# Shaping a minibinder against a cyanobacterial FkbM family methyltransferase

A tryptophan on a loop between a helix and a strand was the landmark of this site on the target, an FkbM family methyltransferase from Cyanophyceae. An 84-residue minibinder touched it with both a helix and a loop. All structures were predicted, and each outcome came from comparing computed interface scores, with nothing measured.

Target sequence: MSTSSFLYRRLSPWITCEFKLSNQKTIALKNKYEIASFKDVFCHPFYWQVFHWVKQPPNLVVDCGAHCGHFSIMADICFKSKFINSSVNYILVEPNPYLIPVINKNLQDADLDSRSYLKQGLLGAKSGSNKLWINHNNYLATGLHHNSKSKPCEIPYVNLS

Starting binder sequence: EEYLKGVAVPFGDDLTLVAERISVKDYKRLKEVLKELKKAYEEGDEEKIDKLAKELARIMVKNGIAIIDNGFLFTHRAKESLLN

A model of the two together, with the target as the first chain:
Amino acid sequence: MSTSSFLYRRLSPWITCEFKLSNQKTIALKNKYEIASFKDVFCHPFYWQVFHWVKQPPNLVVDCGAHCGHFSIMADICFKSKFINSSVNYILVEPNPYLIPVINKNLQDADLDSRSYLKQGLLGAKSGSNKLWINHNNYLATGLHHNSKSKPCEIPYVNLS
Amino acid sequence: EEYLKGVAVPFGDDLTLVAERISVKDYKRLKEVLKELKKAYEEGDEEKIDKLAKELARIMVKNGIAIIDNGFLFTHRAKESLLN
Repeated sequence: MSTSSFLYRRLSPWITCEFKLSNQKTIALKNKYEIASFKDVFCHPFYWQVFHWVKQPPNLVVDCGAHCGHFSIMADICFKSKFINSSVNYILVEPNPYLIPVINKNLQDADLDSRSYLKQGLLGAKSGSNKLWINHNNYLATGLHHNSKSKPCEIPYVNLS
Repeated sequence: EEYLKGVAVPFGDDLTLVAERISVKDYKRLKEVLKELKKAYEEGDEEKIDKLAKELARIMVKNGIAIIDNGFLFTHRAKESLLN
């Protein structure tokens, strides 16, 4: 376990970590999972390298399994910095209902909410619903398979056609 | 009370704790807490880790301590749990 993972894991019961955006607002990172999500997106060079090669802004980005919304926020920062007058729209799909308020708050703080459409559900060509086994202590361990630390929650399928 | 300006304290290989202004007393305690925290981690003393982490959090919030992690600067604010 890295020093960063250890330290933030043990500090998170007592403090909220914050990252300051260029608009003087902050993204709140309230627990170790939100911090890990942020670091995977913002601090990992793979995503920044991908956006470096983009030649023109897309009209629409679909963020499947949006988690905390950090990918869409990073993408918008990249597109705004690289392209004059870009106006990209975002569809965010997240099956975990407990992450929906987190995503909404982050989108608002990043001034991205007016160009974003957040849909709660499972992405697929199916109708109806399926069980999602939610780990309330570790959102990254949430999945379609039961484990001893997860509780079932019935989640509808979403069709983006 | 004596104060230091522009303090940077490394923690492990990848983190730096920074303060624009910190009292000499709090600076000395910060370094001691970080040292004790590493020792408690190596010993697997979960209760001591939690007590030291709470104390570290208090020092960080009181002094506006930020962390530099992979070139990014993170600030911190208290949760209600720290205030009790």

That tryptophan, Trp14, lay against binder Lys54, Ala57, Lys79, Ser81 and Leu82. To one side, binder helices and strands enclosed the target's N-terminal helix. To the other, a binder strand including residues 72 to 77 paired with the target strand around Thr16 and Glu18. Each new design was made from the best one so far, called the working design.

## The paired strand and the tryptophan loop

The first design carried L73K and was predicted to bind better, so it became the working design. Leucine and lysine alike only grazed target Glu18 and Phe19 from the pairing strand, and elsewhere binder Asp69 lost a hydrogen bond to target Ser4. A positive charge near Glu18 may have been favorable, but the contacts did not explain the gain.

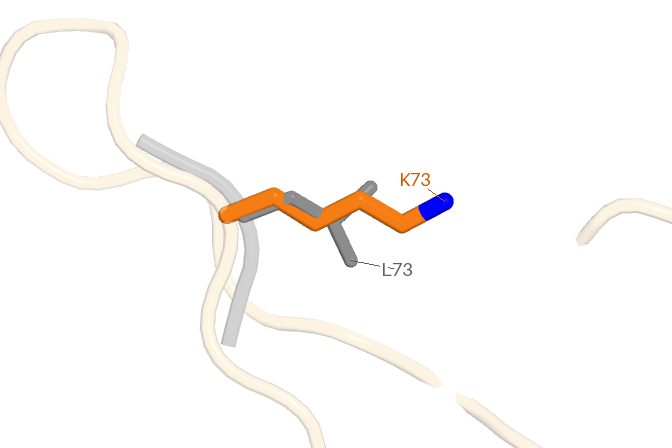
L73K, with no target residue near enough to draw; close-ups show the old side chain in gray, the new one in orange and target residues in blue. Throughout, dashed lines are the polar contacts of just the one model drawn; a bond that most other predictions lack is treated as absent in the text.

Together, D69N and K79F were expected to hurt, and were dropped. Binder Asp69, on a strand, had formed a salt bridge with target Lys39 and a hydrogen bond with Tyr8; neutral asparagine made neither. In the binder's C-terminal loop, phenylalanine lay along target Pro13 to Thr16 but lacked lysine's hydrogen bonds to the backbone of Ser12 and Lys30. Either loss of polar contacts could have been responsible.

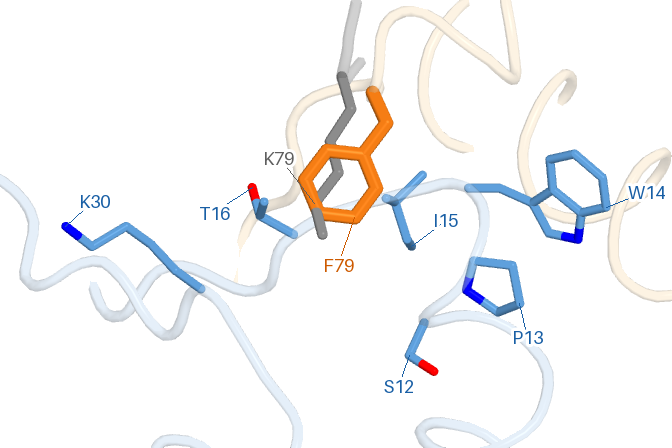
K79F with target Ser12 through Thr16 and Lys30.

S81A, in the same binder loop, left predicted binding about unchanged and was not kept. Alanine still touched target Trp14 but gave up serine's hydrogen bond to the Pro13 backbone, which suggested that this bond contributed little.

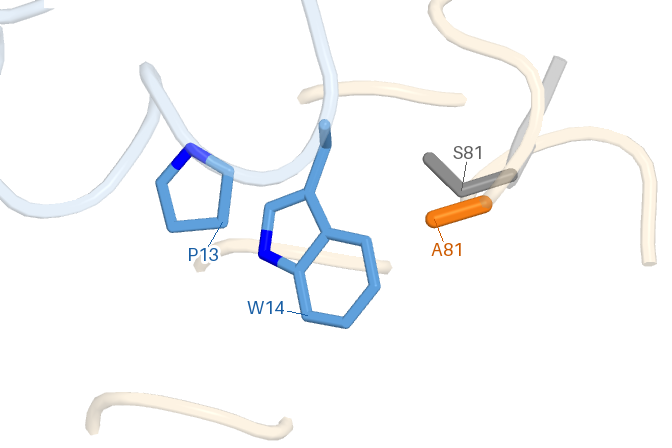
S81A beside target Pro13 and Trp14.

The neighboring mutation L82Y was level with the working design by the score, and leucine stayed. Both side chains rested on target Trp14. Elsewhere, binder Asp69 and His76 gained hydrogen bonds to target Ser4 and Tyr8, respectively, while binder Tyr41 lost touch with target Met1 and binder Ser81 with Trp14. An aromatic partner for the tryptophan apparently offered no net advantage here.

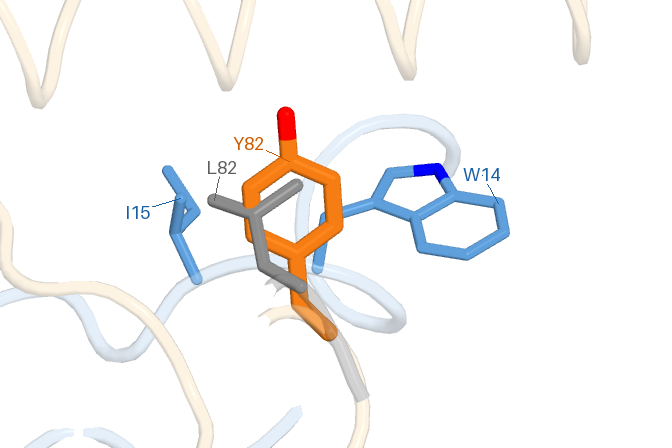
L82Y beside target Trp14 and Ile15.

A design combining L56V and T75K was a poorer predicted binder and was set aside. Valine, in the binder's second helix, still reached target Leu11, and lysine, in the pairing strand, preserved the backbone hydrogen bond to target Glu18. The contacts thus showed no clear cause. Valine generally suits helices less than leucine does, and lysine suits strands less than threonine, so either could have contributed.

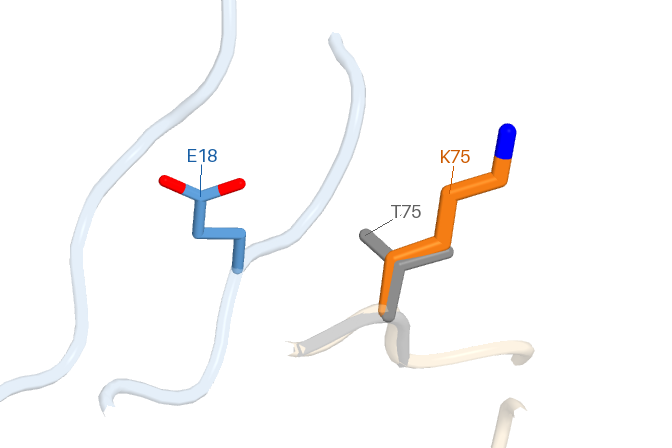
T75K opposite target Glu18.

## Around the target's helices and the edges of the site

D69E was predicted to boost binding and joined L73K in the working design. Glutamate retained the salt bridge to target Lys39, exchanged a hydrogen bond with Tyr8 for one with Ser4, and reached Cys43. Binder His76 now packed against and hydrogen-bonded to target Tyr8, and binder Phe74 gained contact with Lys39. The extra methylene probably let the same negative charge sit in a better arrangement.

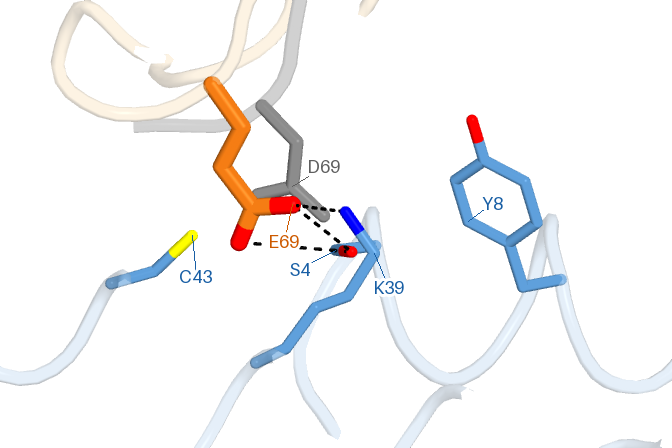
D69E among target Ser4, Tyr8, Lys39 and Cys43.

With R21K, the prediction hardly moved, and arginine was retained. Neither residue made a lasting contact with the target from this binder strand, so a swap that preserved charge presumably had little to act on.

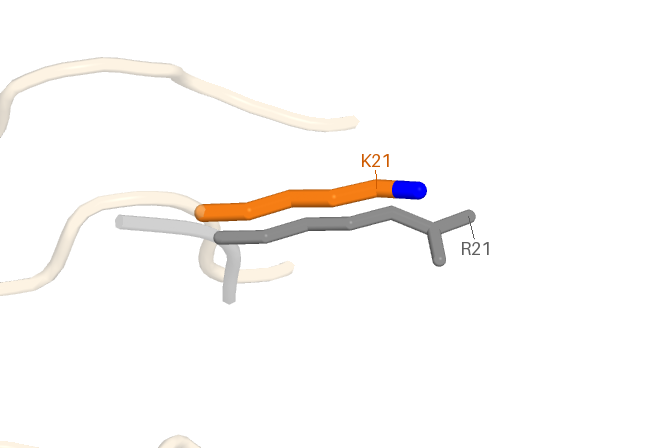
R21K, with no target residue close enough to be drawn.

F11V gave a design that was inferior by the score and was discarded. From the binder's second strand, phenylalanine had covered Thr3 and Leu7 of the target's N-terminal helix. Valine only brushed Thr3 and no longer reached Leu7, while binder Phe74 lost contact with target Lys39. Being hydrophobic seemed insufficient here without the size to span the gap.

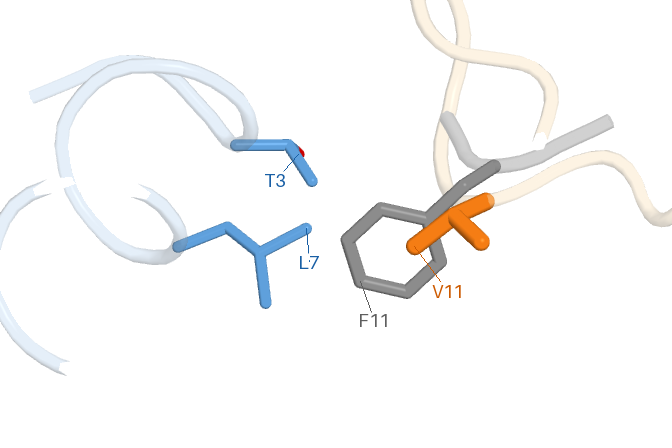
F11V facing target Thr3 and Leu7.

Back in the binder's C-terminal loop, S81M was expected neither to help nor to hurt, and was not adopted. Like alanine, methionine touched target Trp14 without bonding to the Pro13 backbone; binder Asn70 also gained a hydrogen bond to the backbone of target Phe42. With small, polar and long side chains faring alike, position 81 looked permissive.

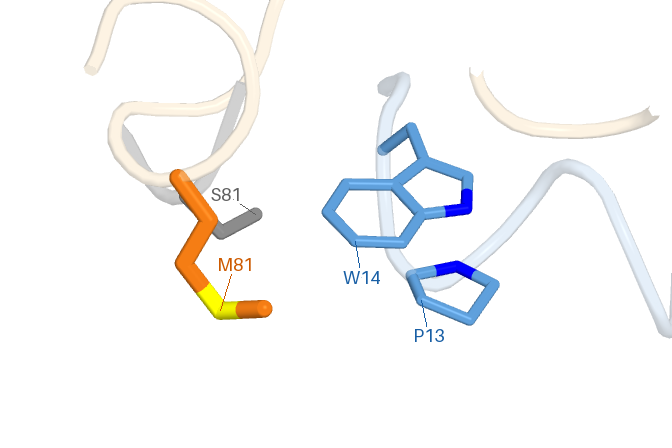
S81M beside target Pro13 and Trp14.

## The paired strand and its aromatic neighbors

T75V was predicted to diminish binding, so threonine remained. Valine kept the backbone hydrogen bond to target Glu18 and added packing against that residue, while packing against target Thr16 passed from binder Arg77 to Lys79. Valine resembles threonine in shape but has a methyl in place of the hydroxyl, which may have been less welcome beside a carboxylate. The earlier lysine design was compatible with a preference for threonine, although it carried a second mutation.

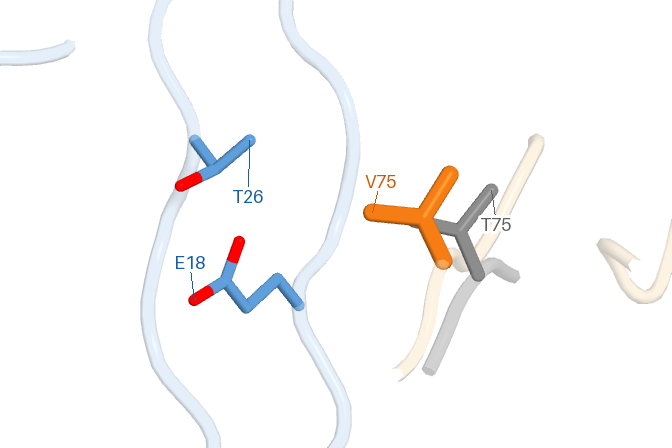
T75V with target Glu18 and Thr26.

At the start of the pairing strand, F72T made no appreciable difference to predicted binding and was not carried forward. Phenylalanine had contacted target Phe19, Phe42, Cys43 and Trp48, whereas threonine reached only Phe19. The ring's wider contacts seemed to bring little net benefit, for reasons the contacts alone did not reveal.

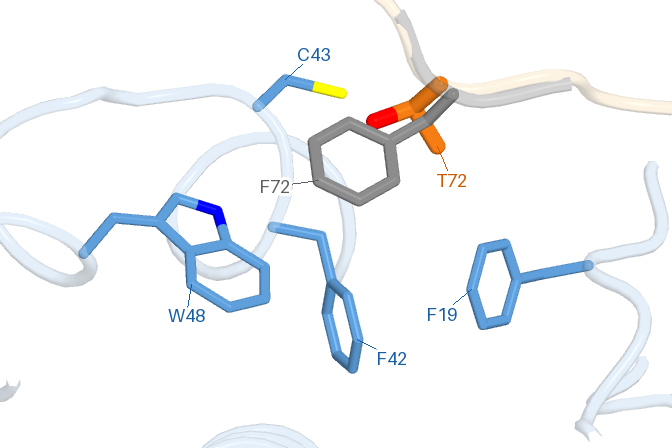
F72T with target Phe19, Phe42, Cys43 and Trp48.

## The face of the N-terminal helix

The L15Y design was predicted to bind worse and was rejected. Leucine, on the binder's third strand, had nestled against target Thr3, Ser4 and Leu7. Tyrosine traded Thr3 for Tyr8 and formed hydrogen bonds to target Lys39 and the Ser4 backbone. However, binder Glu69 lost its bond to Ser4, and binder Phe74 its contact with Lys39. The new bonds may have come at the expense of better existing interactions.

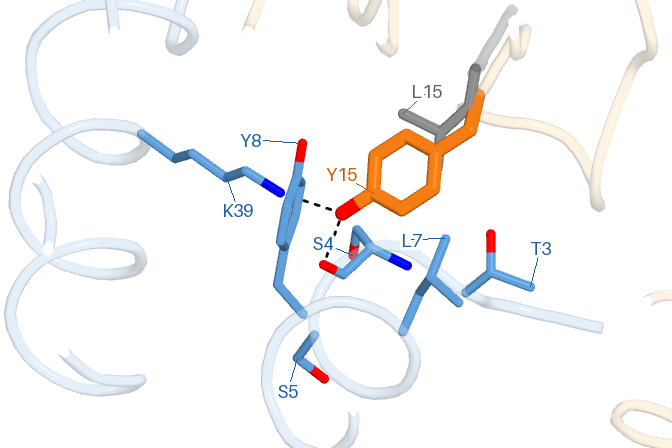
L15Y among target Thr3, Ser4, Ser5, Leu7, Tyr8 and Lys39.

Pairing L15Q with F74L was also expected to hurt, and neither was kept. Polar glutamine touched target Ser4 but not Thr3 or Leu7, and binder Glu69 again lost its Ser4 bond. On the pairing strand, Leu74 maintained contact with target Cys17, Phe19 and Phe38, but exchanged Lys39 and Cys43 for Tyr8. Both mutations altered packing, so their effects could not be separated.

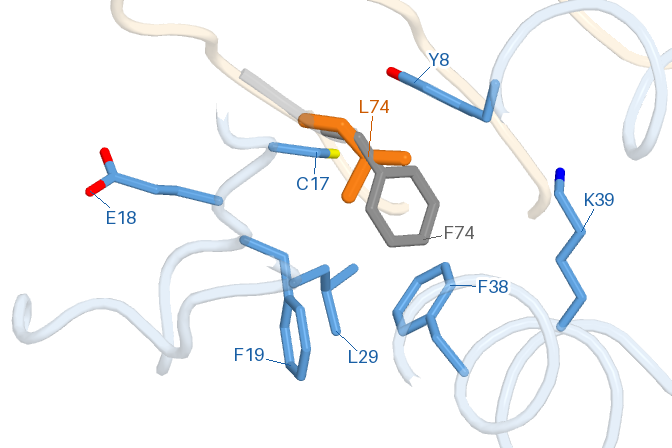
F74L with target Tyr8, Cys17, Glu18, Phe19, Leu29, Phe38 and Lys39.

L15F alone yielded a poorer predicted binder, leaving leucine in place. Phenylalanine touched the same target residues, Thr3, Ser4 and Leu7, so no lost contact accounted for the result. Taken together, the variants at position 15 suggested that this spot preferred a medium-sized aliphatic side chain.

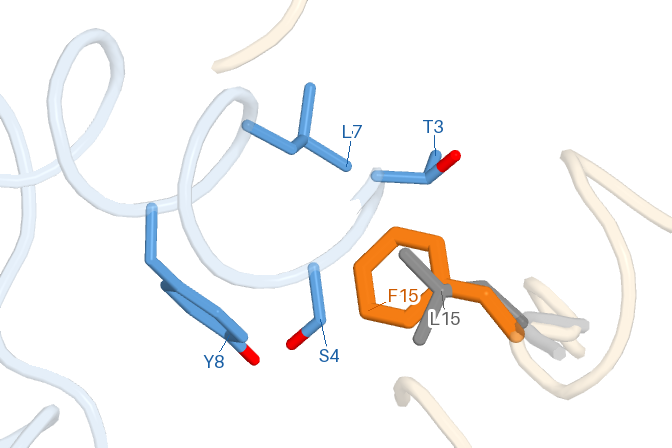
L15F facing target Thr3, Ser4, Leu7 and Tyr8.

## The tryptophan loop and the aromatic patch

K79S was roughly equivalent by the score, and the working design kept its lysine. Serine preserved the backbone-to-backbone hydrogen bond with target Trp14 and the packing against Trp14 and Ile15. It replaced lysine's bonds to the backbone of target Ser12 and Lys30 with bonds to that of Pro13 and Trp14, while binder Ser81 lost its Pro13 bond. One hydrogen-bonding side chain could apparently stand in for another, an option the earlier phenylalanine had lacked.

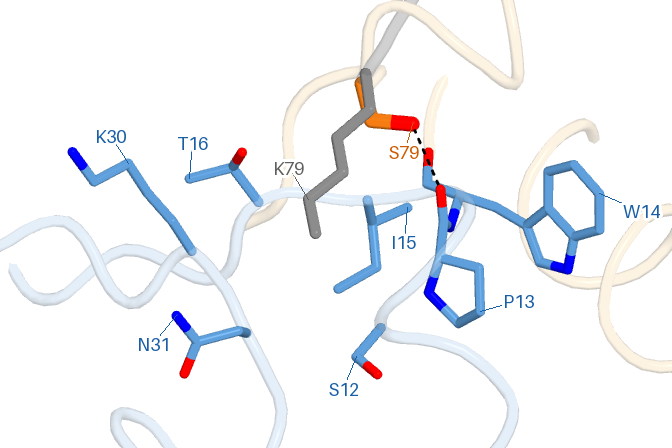
K79S with target Ser12 through Thr16, Lys30 and Asn31.

The design with K38Q and A57V was superior by the score, and both mutations entered the working design. Position 38, in the binder's first helix, had no persistent target contact before or after. In the second helix, Ala57 had touched only target Trp14, whereas valine also reached Leu11 and Ile15; binder Ser81 meanwhile lost contact with Trp14. Fuller hydrophobic packing was a plausible cause, but neither mutation was tested alone.

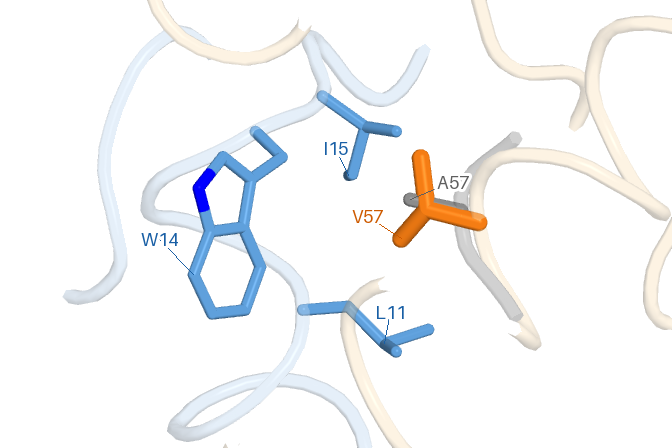
A57V with target Leu11, Trp14 and Ile15.

F72L produced a better predicted binder and was adopted. In the working design, phenylalanine had contacted target Phe19, Phe42 and Trp48; leucine held on to both phenylalanines and let go of Trp48. Leucine may have fitted this patch more comfortably than a rigid ring, while supplying the Phe42 contact that threonine had missed.

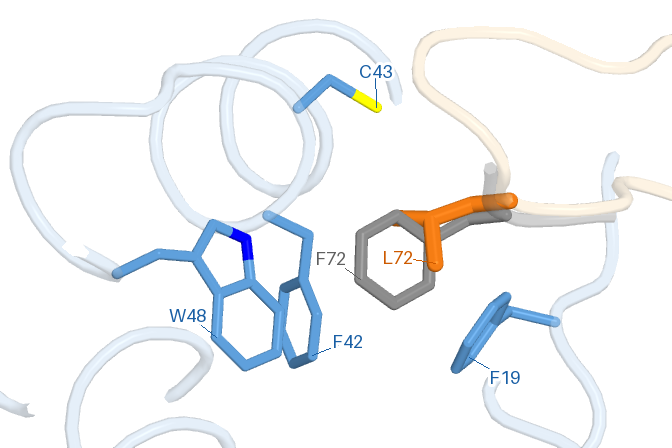
F72L with target Phe19, Phe42, Cys43 and Trp48.

## The whole interface

The best design overall carried K38Q, A57V, D69E, F72L and L73K. It was predicted to bind far better than the starting design, and its interface was modelled with confidence.

Final binder sequence: EEYLKGVAVPFGDDLTLVAERISVKDYKRLKEVLKELQKAYEEGDEEKIDKLAKELVRIMVKNGIAIIENGLKFTHRAKESLLN

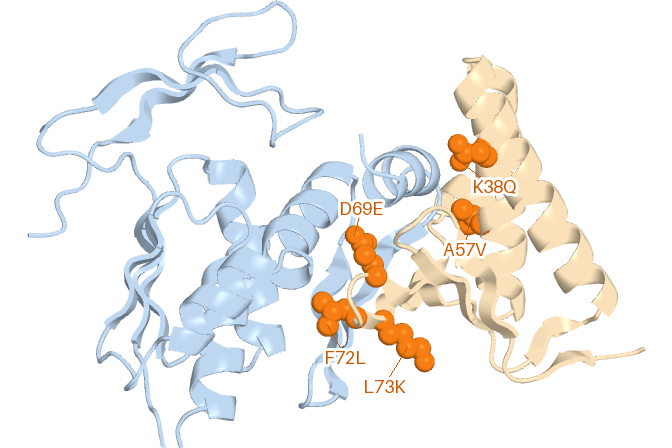
The whole final complex, with the target in pale blue, the binder in pale orange and side chains that differ from the start as orange spheres.

The predictions favored well-fitted hydrophobic side chains along the target's N-terminal helix: a large one at binder position 11 and leucine at 15. They also favored leucine at 72, against target Phe19 and Phe42, and the design with valine at 57, beside target Leu11, Trp14 and Ile15. Binder Phe74 and Leu56 added hydrophobic contacts, though each was changed only alongside another mutation.

Among polar residues, the predictions preferred glutamate at binder position 69, linking target Lys39 and Ser4, with lysine at 73 and threonine at 75 on the pairing strand. Salt bridges from binder Glu46 and Asp50 to target Arg10, and from binder Arg77 to target Glu18, were present at both start and finish but went untested. Binder positions 21, 79, 81 and 82 tolerated the single mutations tried, without gain.

The changes to avoid, by these predictions, were shrinking binder Phe11, placing an aromatic ring at 15 and replacing Thr75 with valine; removing the charges at 69 and 79 together was also disfavored. In the models, this target appeared to want side chains of fitting size around an intact polar network, more than it wanted additional contacts.